Sequential mutations in a nanobody against ribonuclease VapC9

The target was ribonuclease VapC9, an archaeal protein that may be represented here by a single domain. Its sequence was: MKVLLDTNILMAPEQLGLDVFSELERLGYLEWLVPQPVIEELSWLSEHSKKGRDRRAARVGLGLAARCARIPGYGEADDILETLAVDLGAAVLTSDRELKKRLSRRGITVIYPRQSRYLEIAMQKEY
The binder was a nanobody, numbered like the target by simple sequential position along the chain shown. Its starting sequence was: QVQLQESGGGLVQAGGSLRLSCAASGSVGPIFTMGWYRQAPGKQRELVAHSNYKGTTYYADSVKGRFTISRDNAKNTVYLQMNSLKPEDTAVYYCNAKMPSDDGPTKKYWGQGTQVTVSS

Predicted structure:
Amino acid sequence: MKVLLDTNILMAPEQLGLDVFSELERLGYLEWLVPQPVIEELSWLSEHSKKGRDRRAARVGLGLAARCARIPGYGEADDILETLAVDLGAAVLTSDRELKKRLSRRGITVIYPRQSRYLEIAMQKEY
Amino acid sequence: QVQLQESGGGLVQAGGSLRLSCAASGSVGPIFTMGWYRQAPGKQRELVAHSNYKGTTYYADSVKGRFTISRDNAKNTVYLQMNSLKPEDTAVYYCNAKMPSDDGPTKKYWGQGTQVTVSS
Repeated sequence: MKVLLDTNILMAPEQLGLDVFSELERLGYLEWLVPQPVIEELSWLSEHSKKGRDRRAARVGLGLAARCARIPGYGEADDILETLAVDLGAAVLTSDRELKKRLSRRGITVIYPRQSRYLEIAMQKEY
Repeated sequence: QVQLQESGGGLVQAGGSLRLSCAASGSVGPIFTMGWYRQAPGKQRELVAHSNYKGTTYYADSVKGRFTISRDNAKNTVYLQMNSLKPEDTAVYYCNAKMPSDDGPTKKYWGQGTQVTVSS
């Protein structure tokens, strides 16, 4: 199964203490995809974020992104994640509550961190 | 604390031109990306033009060759030059910017929109 990763989740392993890729494998997600705008955002944050912690987390995130397949895309990252999820039939892994709500309204499968301990698939009750 | 304000919309005849401006104000930090979106009645908001921090631009196929995005970093302002306007370009145009935030690594900001109406 395919999963798209956002900027915040790629920065979160140092902040959450979570092995994101082991958890994705446990859930059956073996194709890890990163849109090009997410890579560009991480690169930019590594140099321009005001907080040293965020610059370091962005550098770690770039290292994690190198383990993923890069997907071409242009424009705002949240729009690209939504478009690619539909086009590729992919889930989205995000810790952003507003993005989770937006994607769930579209019927897109969302994976999110729970209690900084594990990943959970968002409840998909559409009846 | 960051506010985006669009201006330059209005009514124009087909074949005419408009220049939209979007100024960022408040606690404006380094801007990662700026872009223009539009929403016609009953349609979803769509990306029109986008500029990243490297100066790379993207245009929707429907506007390519007619619209030009540019930035004035000294004024924290992005422009959309719209030429050869068509009735199909009628929409509310929104400015968008993404920059560092205290609430997370980045935050998106949206303007309130400016109406563009192209009459035939």
All structures, contacts and binding changes described here were computed with a structure-prediction model; none was measured.

The interaction made by the T106L variant was predicted to gain strength over the starting design, a plain improvement. Position 106 lies in CDR3 of the binder. The original Thr106 hydrogen-bonded to Glu41 of the target and also packed against Glu41 and Leu45. Leu106 gave up that hydrogen bond but added Trp44 to the target residues it packed against. A larger, nonpolar side chain probably suited the neighboring Trp44 and Leu45 better than the small, polar threonine did. Elsewhere, the binder's Pro30 gained packing against the target's Lys50, while the backbone hydrogen bond from the binder's Asp102 to the target's Lys51 was lost. T106L was carried forward as the incumbent.

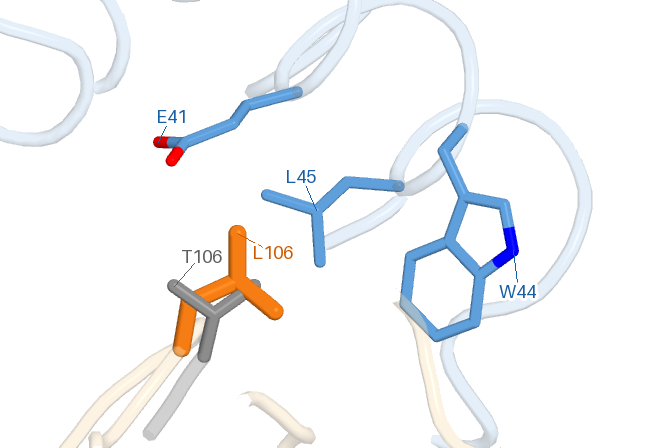
Close-up of T106L, with the old side chain in gray, the new one in orange and target residues Glu41, Trp44 and Leu45 in blue. Here and below, any dashes link polar atoms that lie close in one sampled model; the text follows the consensus of the predictions, so the two can differ.

D102E on the target: a probable wash, with predicted binding about equal to the incumbent's. Asp102 sits in CDR3 of the binder and, in the incumbent, made only marginal contact with the target's Lys51. Glu102 did no more. The mutation kept the negative charge and lengthened the side chain, but the extra reach produced no firm contact with the lysine, which is consistent with the flat result. The incumbent was unchanged.

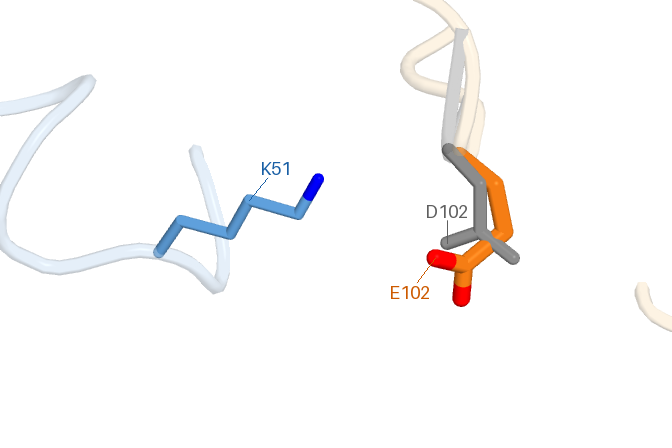
Close-up of D102E, with target residue Lys51 drawn.

Logged P30S. Predicted affinity for the target: maintained. Pro30, in CDR1 of the binder, packed against Trp44 and Lys50 of the target. Ser30 still packed against Trp44 but no longer against Lys50, and the binder's Tyr37 lost its packing against the target's Asp79. The smaller, polar serine therefore made fewer contacts at no visible predicted cost, which suggests that the contact with Lys50 contributed little. P30S was not carried forward.

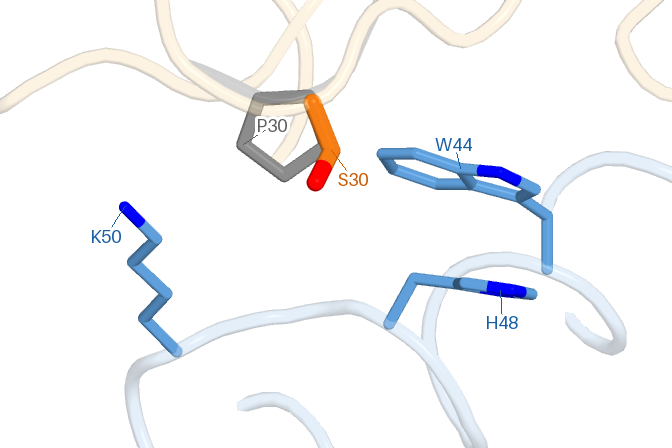
Close-up of P30S, with target residues Trp44, His48 and Lys50 drawn.

Carrying K54R, the complex with the target was predicted to be about as stable as the incumbent. Lys54 belongs to CDR2 of the binder and had no steady contact with the target; neither did Arg54. The exchange kept the positive charge, and with no partner on the target for either side chain, a neutral result was unsurprising. The incumbent remained as it was.

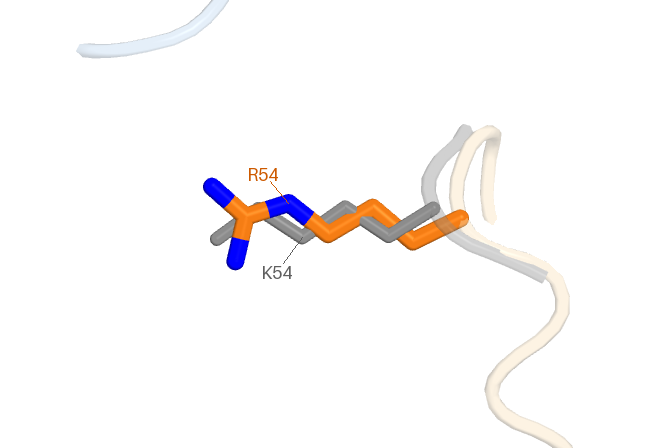
Close-up of K54R, where no target residue is close enough to be drawn.

The Y58F variant probably bound about as strongly as the incumbent. Tyr58, in CDR2 of the binder, packed against the target's Tyr74, and Phe58 did the same. The mutation removed a hydroxyl group but kept the aromatic ring. Since the packing survived, the hydroxyl was probably not important to predicted binding here. The original tyrosine was retained in the incumbent.

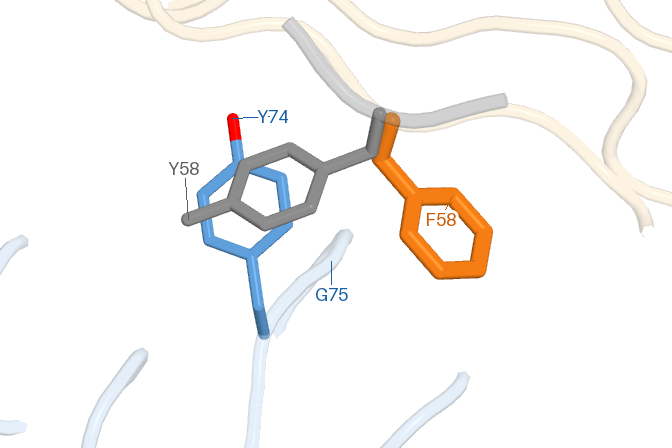
Close-up of Y58F, with target residues Tyr74 and Gly75 drawn.

Engineered into the incumbent, the G104K mutation was predicted to tighten binding to the target, again a plain improvement. Position 104 is in CDR3 of the binder. Gly104 had no steady contact with the target, and the long, positively charged Lys104 gained none. The one recorded change lay nearby, where the backbone of the binder's Asp102 regained its hydrogen bond to the target's Lys51. That may have contributed, but the contacts do not really explain the gain. G104K joined T106L in the new incumbent.

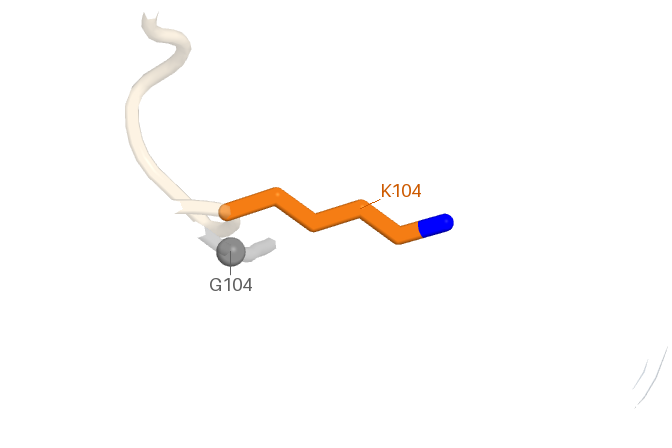
Close-up of G104K, where no target residue is close enough to be drawn.

The interaction made by the K108R variant was predicted to gain strength over the incumbent, once more by a plain margin. Lys108, in CDR3 of the binder, formed salt bridges with Glu76 and Asp78 of the target, although the target's Arg102 placed a like charge close by. Arg108 packed against Glu76 and Asp78 and formed salt bridges with Asp78 and Asp79, with Arg102 still near. Around it, the binder's Thr33 and His50 each gained a hydrogen bond to the target's Glu76, and the binder's Leu47 gained packing against the target's Tyr74. The binder's Lys98 lost its salt bridge with Glu76. Both side chains are positively charged, so the larger arginine may simply have engaged this acidic patch more fully. K108R was added, giving an incumbent with T106L, G104K and K108R.

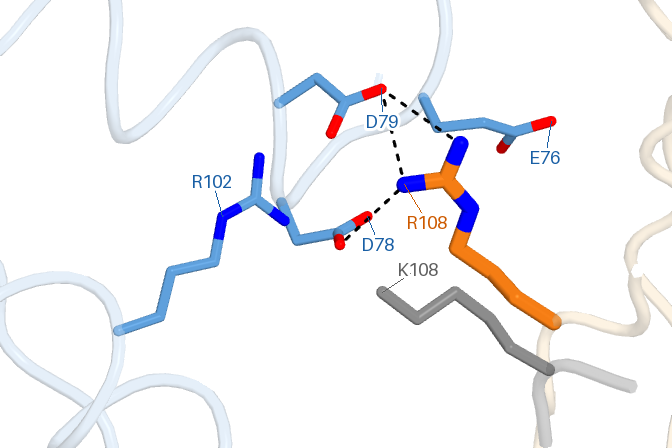
Close-up of K108R, with target residues Glu76, Asp78, Asp79 and Arg102 drawn.

T56I on the target: a probable wash. Thr56, in CDR2 of the binder, had no steady contact with the target, and Ile56 made none either. The mutation swapped a polar side chain for a nonpolar one that found no target surface to cover, which fits the lack of predicted gain. The binder's Leu47 lost its packing against the target's Tyr74, apparently without consequence. The incumbent stayed in place.

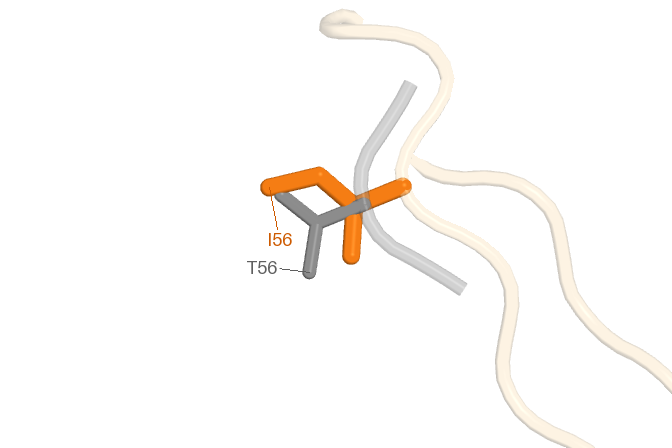
Close-up of T56I, where no target residue is close enough to be drawn.

Logged P105D. Predicted affinity for the target: maintained. Pro105, in CDR3 of the binder, packed against Met11, Leu45 and Asp54 of the target. Asp105 kept only the packing against Leu45 and brought a negative charge close to that of Asp54. Three contacts elsewhere also disappeared: the binder's Pro30 with the target's Lys50, Tyr37 with Asp79, and the backbone of Asp102 with Lys51. On contacts alone a loss might have been expected, and they do not explain why none was predicted. P105D was not carried forward.

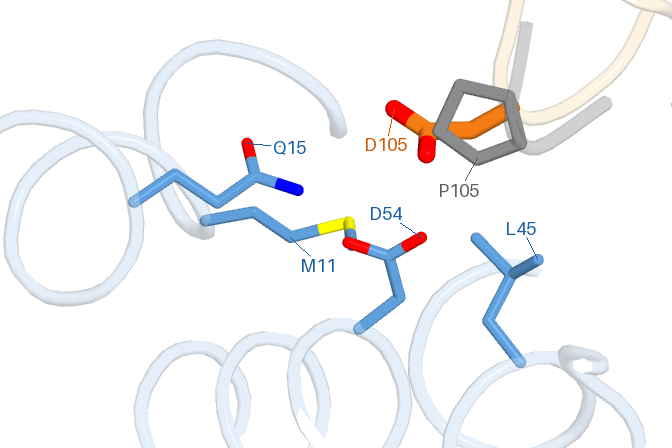
Close-up of P105D, with target residues Met11, Gln15, Leu45 and Asp54 drawn.

Carrying L106T, the complex with the target was predicted to be far less stable than the incumbent. This mutation restored the threonine of the starting design at CDR3 position 106, now alongside Lys104 and Arg108. Leu106 had packed against Glu41, Trp44 and Leu45 of the target. Thr106 recovered the hydrogen bond to Glu41 and kept packing against Glu41 and Leu45, but lost Trp44. The binder's Thr33 and His50 also lost their hydrogen bonds to Glu76, and Leu47 its packing against Tyr74, while Arg108 gained a salt bridge with Glu76 and Tyr58 gained packing against Gly75. The loss of nonpolar bulk beside Trp44 probably outweighed the recovered hydrogen bond. Leu106 stayed in the incumbent.

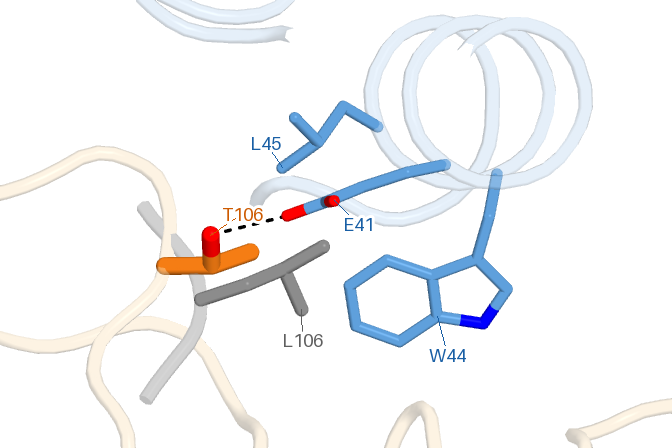
Close-up of L106T, with target residues Glu41, Trp44 and Leu45 drawn.

The T33A variant probably bound about as strongly as the incumbent. Thr33, in CDR1 of the binder, hydrogen-bonded to the target's Glu76, whereas Ala33, which has no hydroxyl, made no steady contact. The binder's His50 also lost its hydrogen bond to Glu76, Leu47 its packing against Tyr74, and Tyr53 its packing against Glu40. In partial exchange, Lys98 regained a salt bridge with Glu76, Tyr37 packed against Asp79, and Tyr58 packed against Gly75. These gains may have offset the losses. The incumbent kept Thr33.

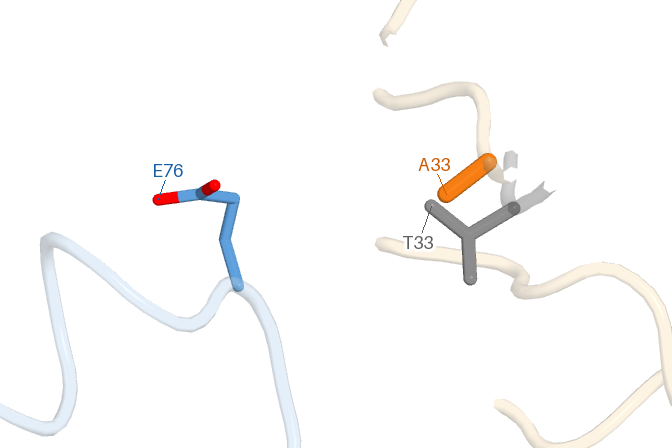
Close-up of T33A, with target residue Glu76 drawn.

Engineered into the incumbent, the F32W mutation was predicted to loosen binding to the target, a plain impairment. Phe32, in CDR1 of the binder, packed against Glu40, Glu41 and Trp44 of the target, and Trp32 packed against the same three. The losses lay elsewhere: the hydrogen bonds of the binder's Thr33 and His50 to Glu76, and the packing of Leu47 against Tyr74. T33A had lost those same contacts without a predicted penalty, so they cannot fully account for the result. The larger ring system may have fitted less well. The incumbent kept Phe32.

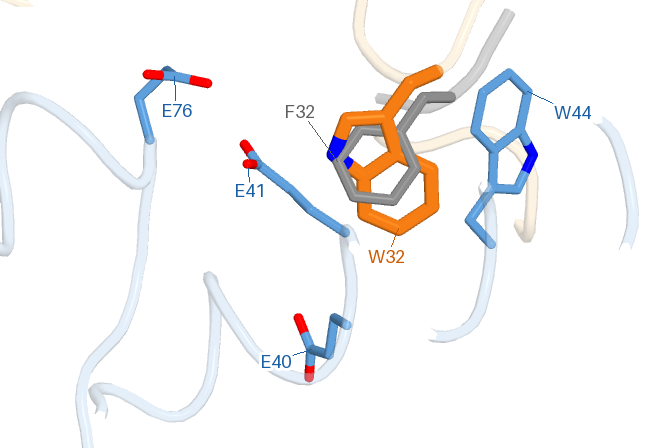
Close-up of F32W, with target residues Glu40, Glu41, Trp44 and Glu76 drawn.

The interaction made by the P105K variant was predicted to keep about the same strength as the incumbent's. Pro105 of CDR3 had packed against Met11, Leu45 and Asp54 of the target. Lys105 kept Met11 and Leu45 and formed a salt bridge with Asp54, a natural partner for its positive charge. The same three distant contacts vanished as with P105D: Pro30 with Lys50, Tyr37 with Asp79, and the Asp102 backbone with Lys51. The new salt bridge brought no predicted benefit, perhaps because of those losses. The incumbent kept Pro105.

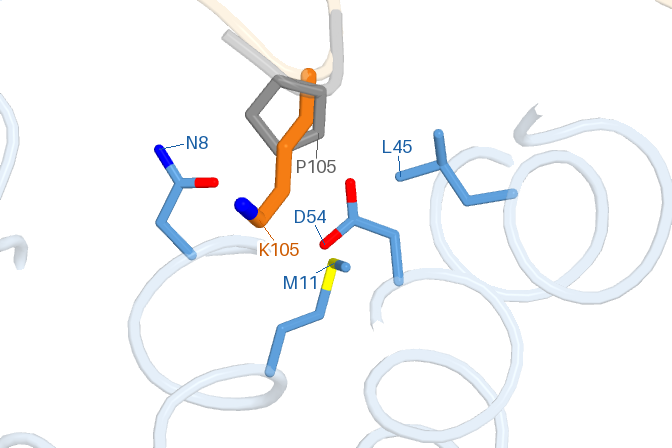
Close-up of P105K, with target residues Asn8, Met11, Leu45 and Asp54 drawn.

Y58L on the target: a probable wash. In this incumbent, Tyr58 of CDR2 both packed against and hydrogen-bonded to the target's Tyr74. Leu58 kept the packing but, being nonpolar, could not replace the side-chain hydrogen bond. The binder's Leu47 lost its packing against Tyr74, and Tyr53 its packing against Glu40. Neither the aromatic ring nor the hydroxyl at position 58 thus appeared essential to predicted binding. Tyr58 was retained.

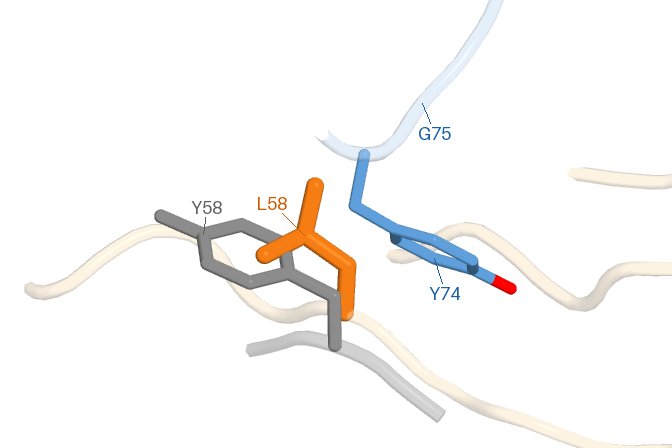
Close-up of Y58L, with target residues Tyr74 and Gly75 drawn.

Logged L106W. Predicted affinity for the target: worsened, and by a large margin. At this CDR3 position, Leu106 had packed against Glu41, Trp44 and Leu45 of the target. Trp106 kept all three, added packing against Thr7, and formed a hydrogen bond to Glu41. Lys98 of the binder also regained its salt bridge with Glu76. Against this, Pro30 lost Lys50, Thr33 lost its hydrogen bond to Glu76, and Leu47 lost Tyr74. More local contact did not mean better predicted binding; the tryptophan may have been too bulky for the site. Leu106 was kept.

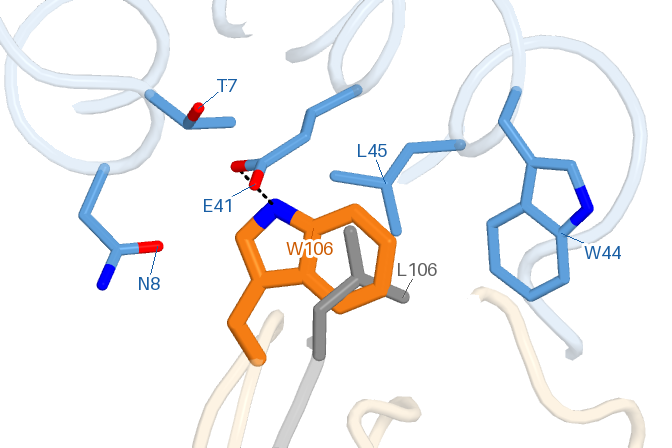
Close-up of L106W, with target residues Thr7, Asn8, Glu41, Trp44 and Leu45 drawn.

Carrying P100D, the complex with the target was predicted to be far less stable than the incumbent. Pro100, in CDR3 of the binder, packed against the target's Trp44. Asp100 still did so, added packing against Ser49, and used its side chain to hydrogen-bond to the backbone of Lys50. Elsewhere, Tyr58 lost its hydrogen bond to Tyr74, Pro105 its packing against Asp54, and Tyr53 exchanged Glu40 for His48. A charged side chain was probably a poor replacement for nonpolar proline against the tryptophan, despite the new hydrogen bond. The incumbent kept Pro100.

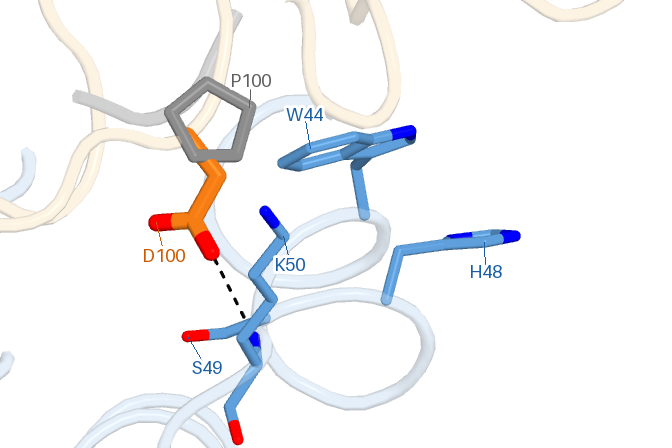
Close-up of P100D, with target residues Trp44, His48, Ser49 and Lys50 drawn.

The Y58T variant probably bound about as strongly as the incumbent. Tyr58 of CDR2 had packed against and hydrogen-bonded to the target's Tyr74; the much smaller Thr58 kept only the packing. The binder's Leu47 also lost its contact with Tyr74. As with phenylalanine and leucine, the change was tolerated, so this position probably places few demands on its side chain. Tyr58 remained in the incumbent.

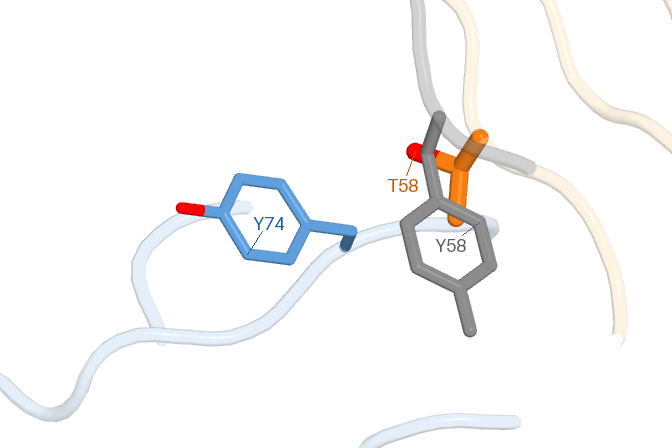
Close-up of Y58T, with target residue Tyr74 drawn.

Engineered into the incumbent, the F32I mutation was predicted to loosen binding to the target, a plain impairment. Phe32 of CDR1 had packed against Glu40, Glu41 and Trp44 of the target, while Ile32 reached only Glu41 and Trp44. The binder's Thr33 and His50 lost their hydrogen bonds to Glu76, and Leu47 moved its packing from Tyr74 to Asp79. Lys98 regained a salt bridge with Glu76, and Tyr58 packed against Gly75. Isoleucine is nonpolar but smaller than phenylalanine and not aromatic, so it probably covered this surface less well. The incumbent was not replaced.

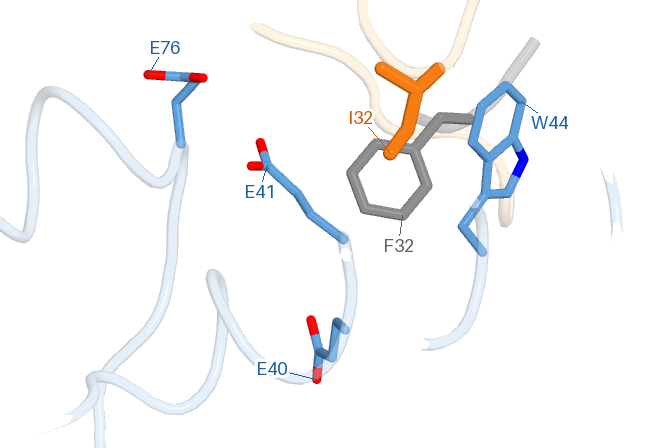
Close-up of F32I, with target residues Glu40, Glu41, Trp44 and Glu76 drawn.

The overall best was therefore the variant carrying T106L + G104K + K108R, predicted to bind far better than the starting design. Its sequence was: QVQLQESGGGLVQAGGSLRLSCAASGSVGPIFTMGWYRQAPGKQRELVAHSNYKGTTYYADSVKGRFTISRDNAKNTVYLQMNSLKPEDTAVYYCNAKMPSDDKPLKRYWGQGTQVTVSS

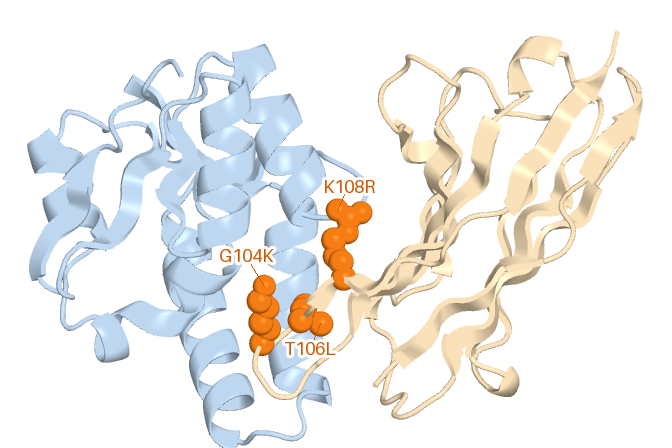
The whole final complex, with the target in pale blue, the binder in pale orange and the side chains that differ from the start as orange spheres.

Taken together, the predictions favored a binder that set a nonpolar surface against the target's Trp44 and Leu45 and a positive charge against its acidic patch at Glu76, Asp78 and Asp79. Position 106 mattered most clearly: leucine was preferred to both the smaller, polar threonine and the bulkier tryptophan, even though each of those could hydrogen-bond to Glu41. Position 32 favored phenylalanine over tryptophan and isoleucine, and position 100 favored proline over aspartate, both beside Trp44. At position 108, arginine was preferred to lysine, the only alternative tried. Lysine was also favored over glycine at position 104, but without a direct contact to explain it. Positions 58 and 105 were permissive, as were the single substitutions tried at positions 30, 33, 54, 56 and 102. The predictions advised against placing a negative charge at position 100, overfilling or underfilling positions 32 and 106, and trusting a new hydrogen bond or salt bridge to improve binding by itself.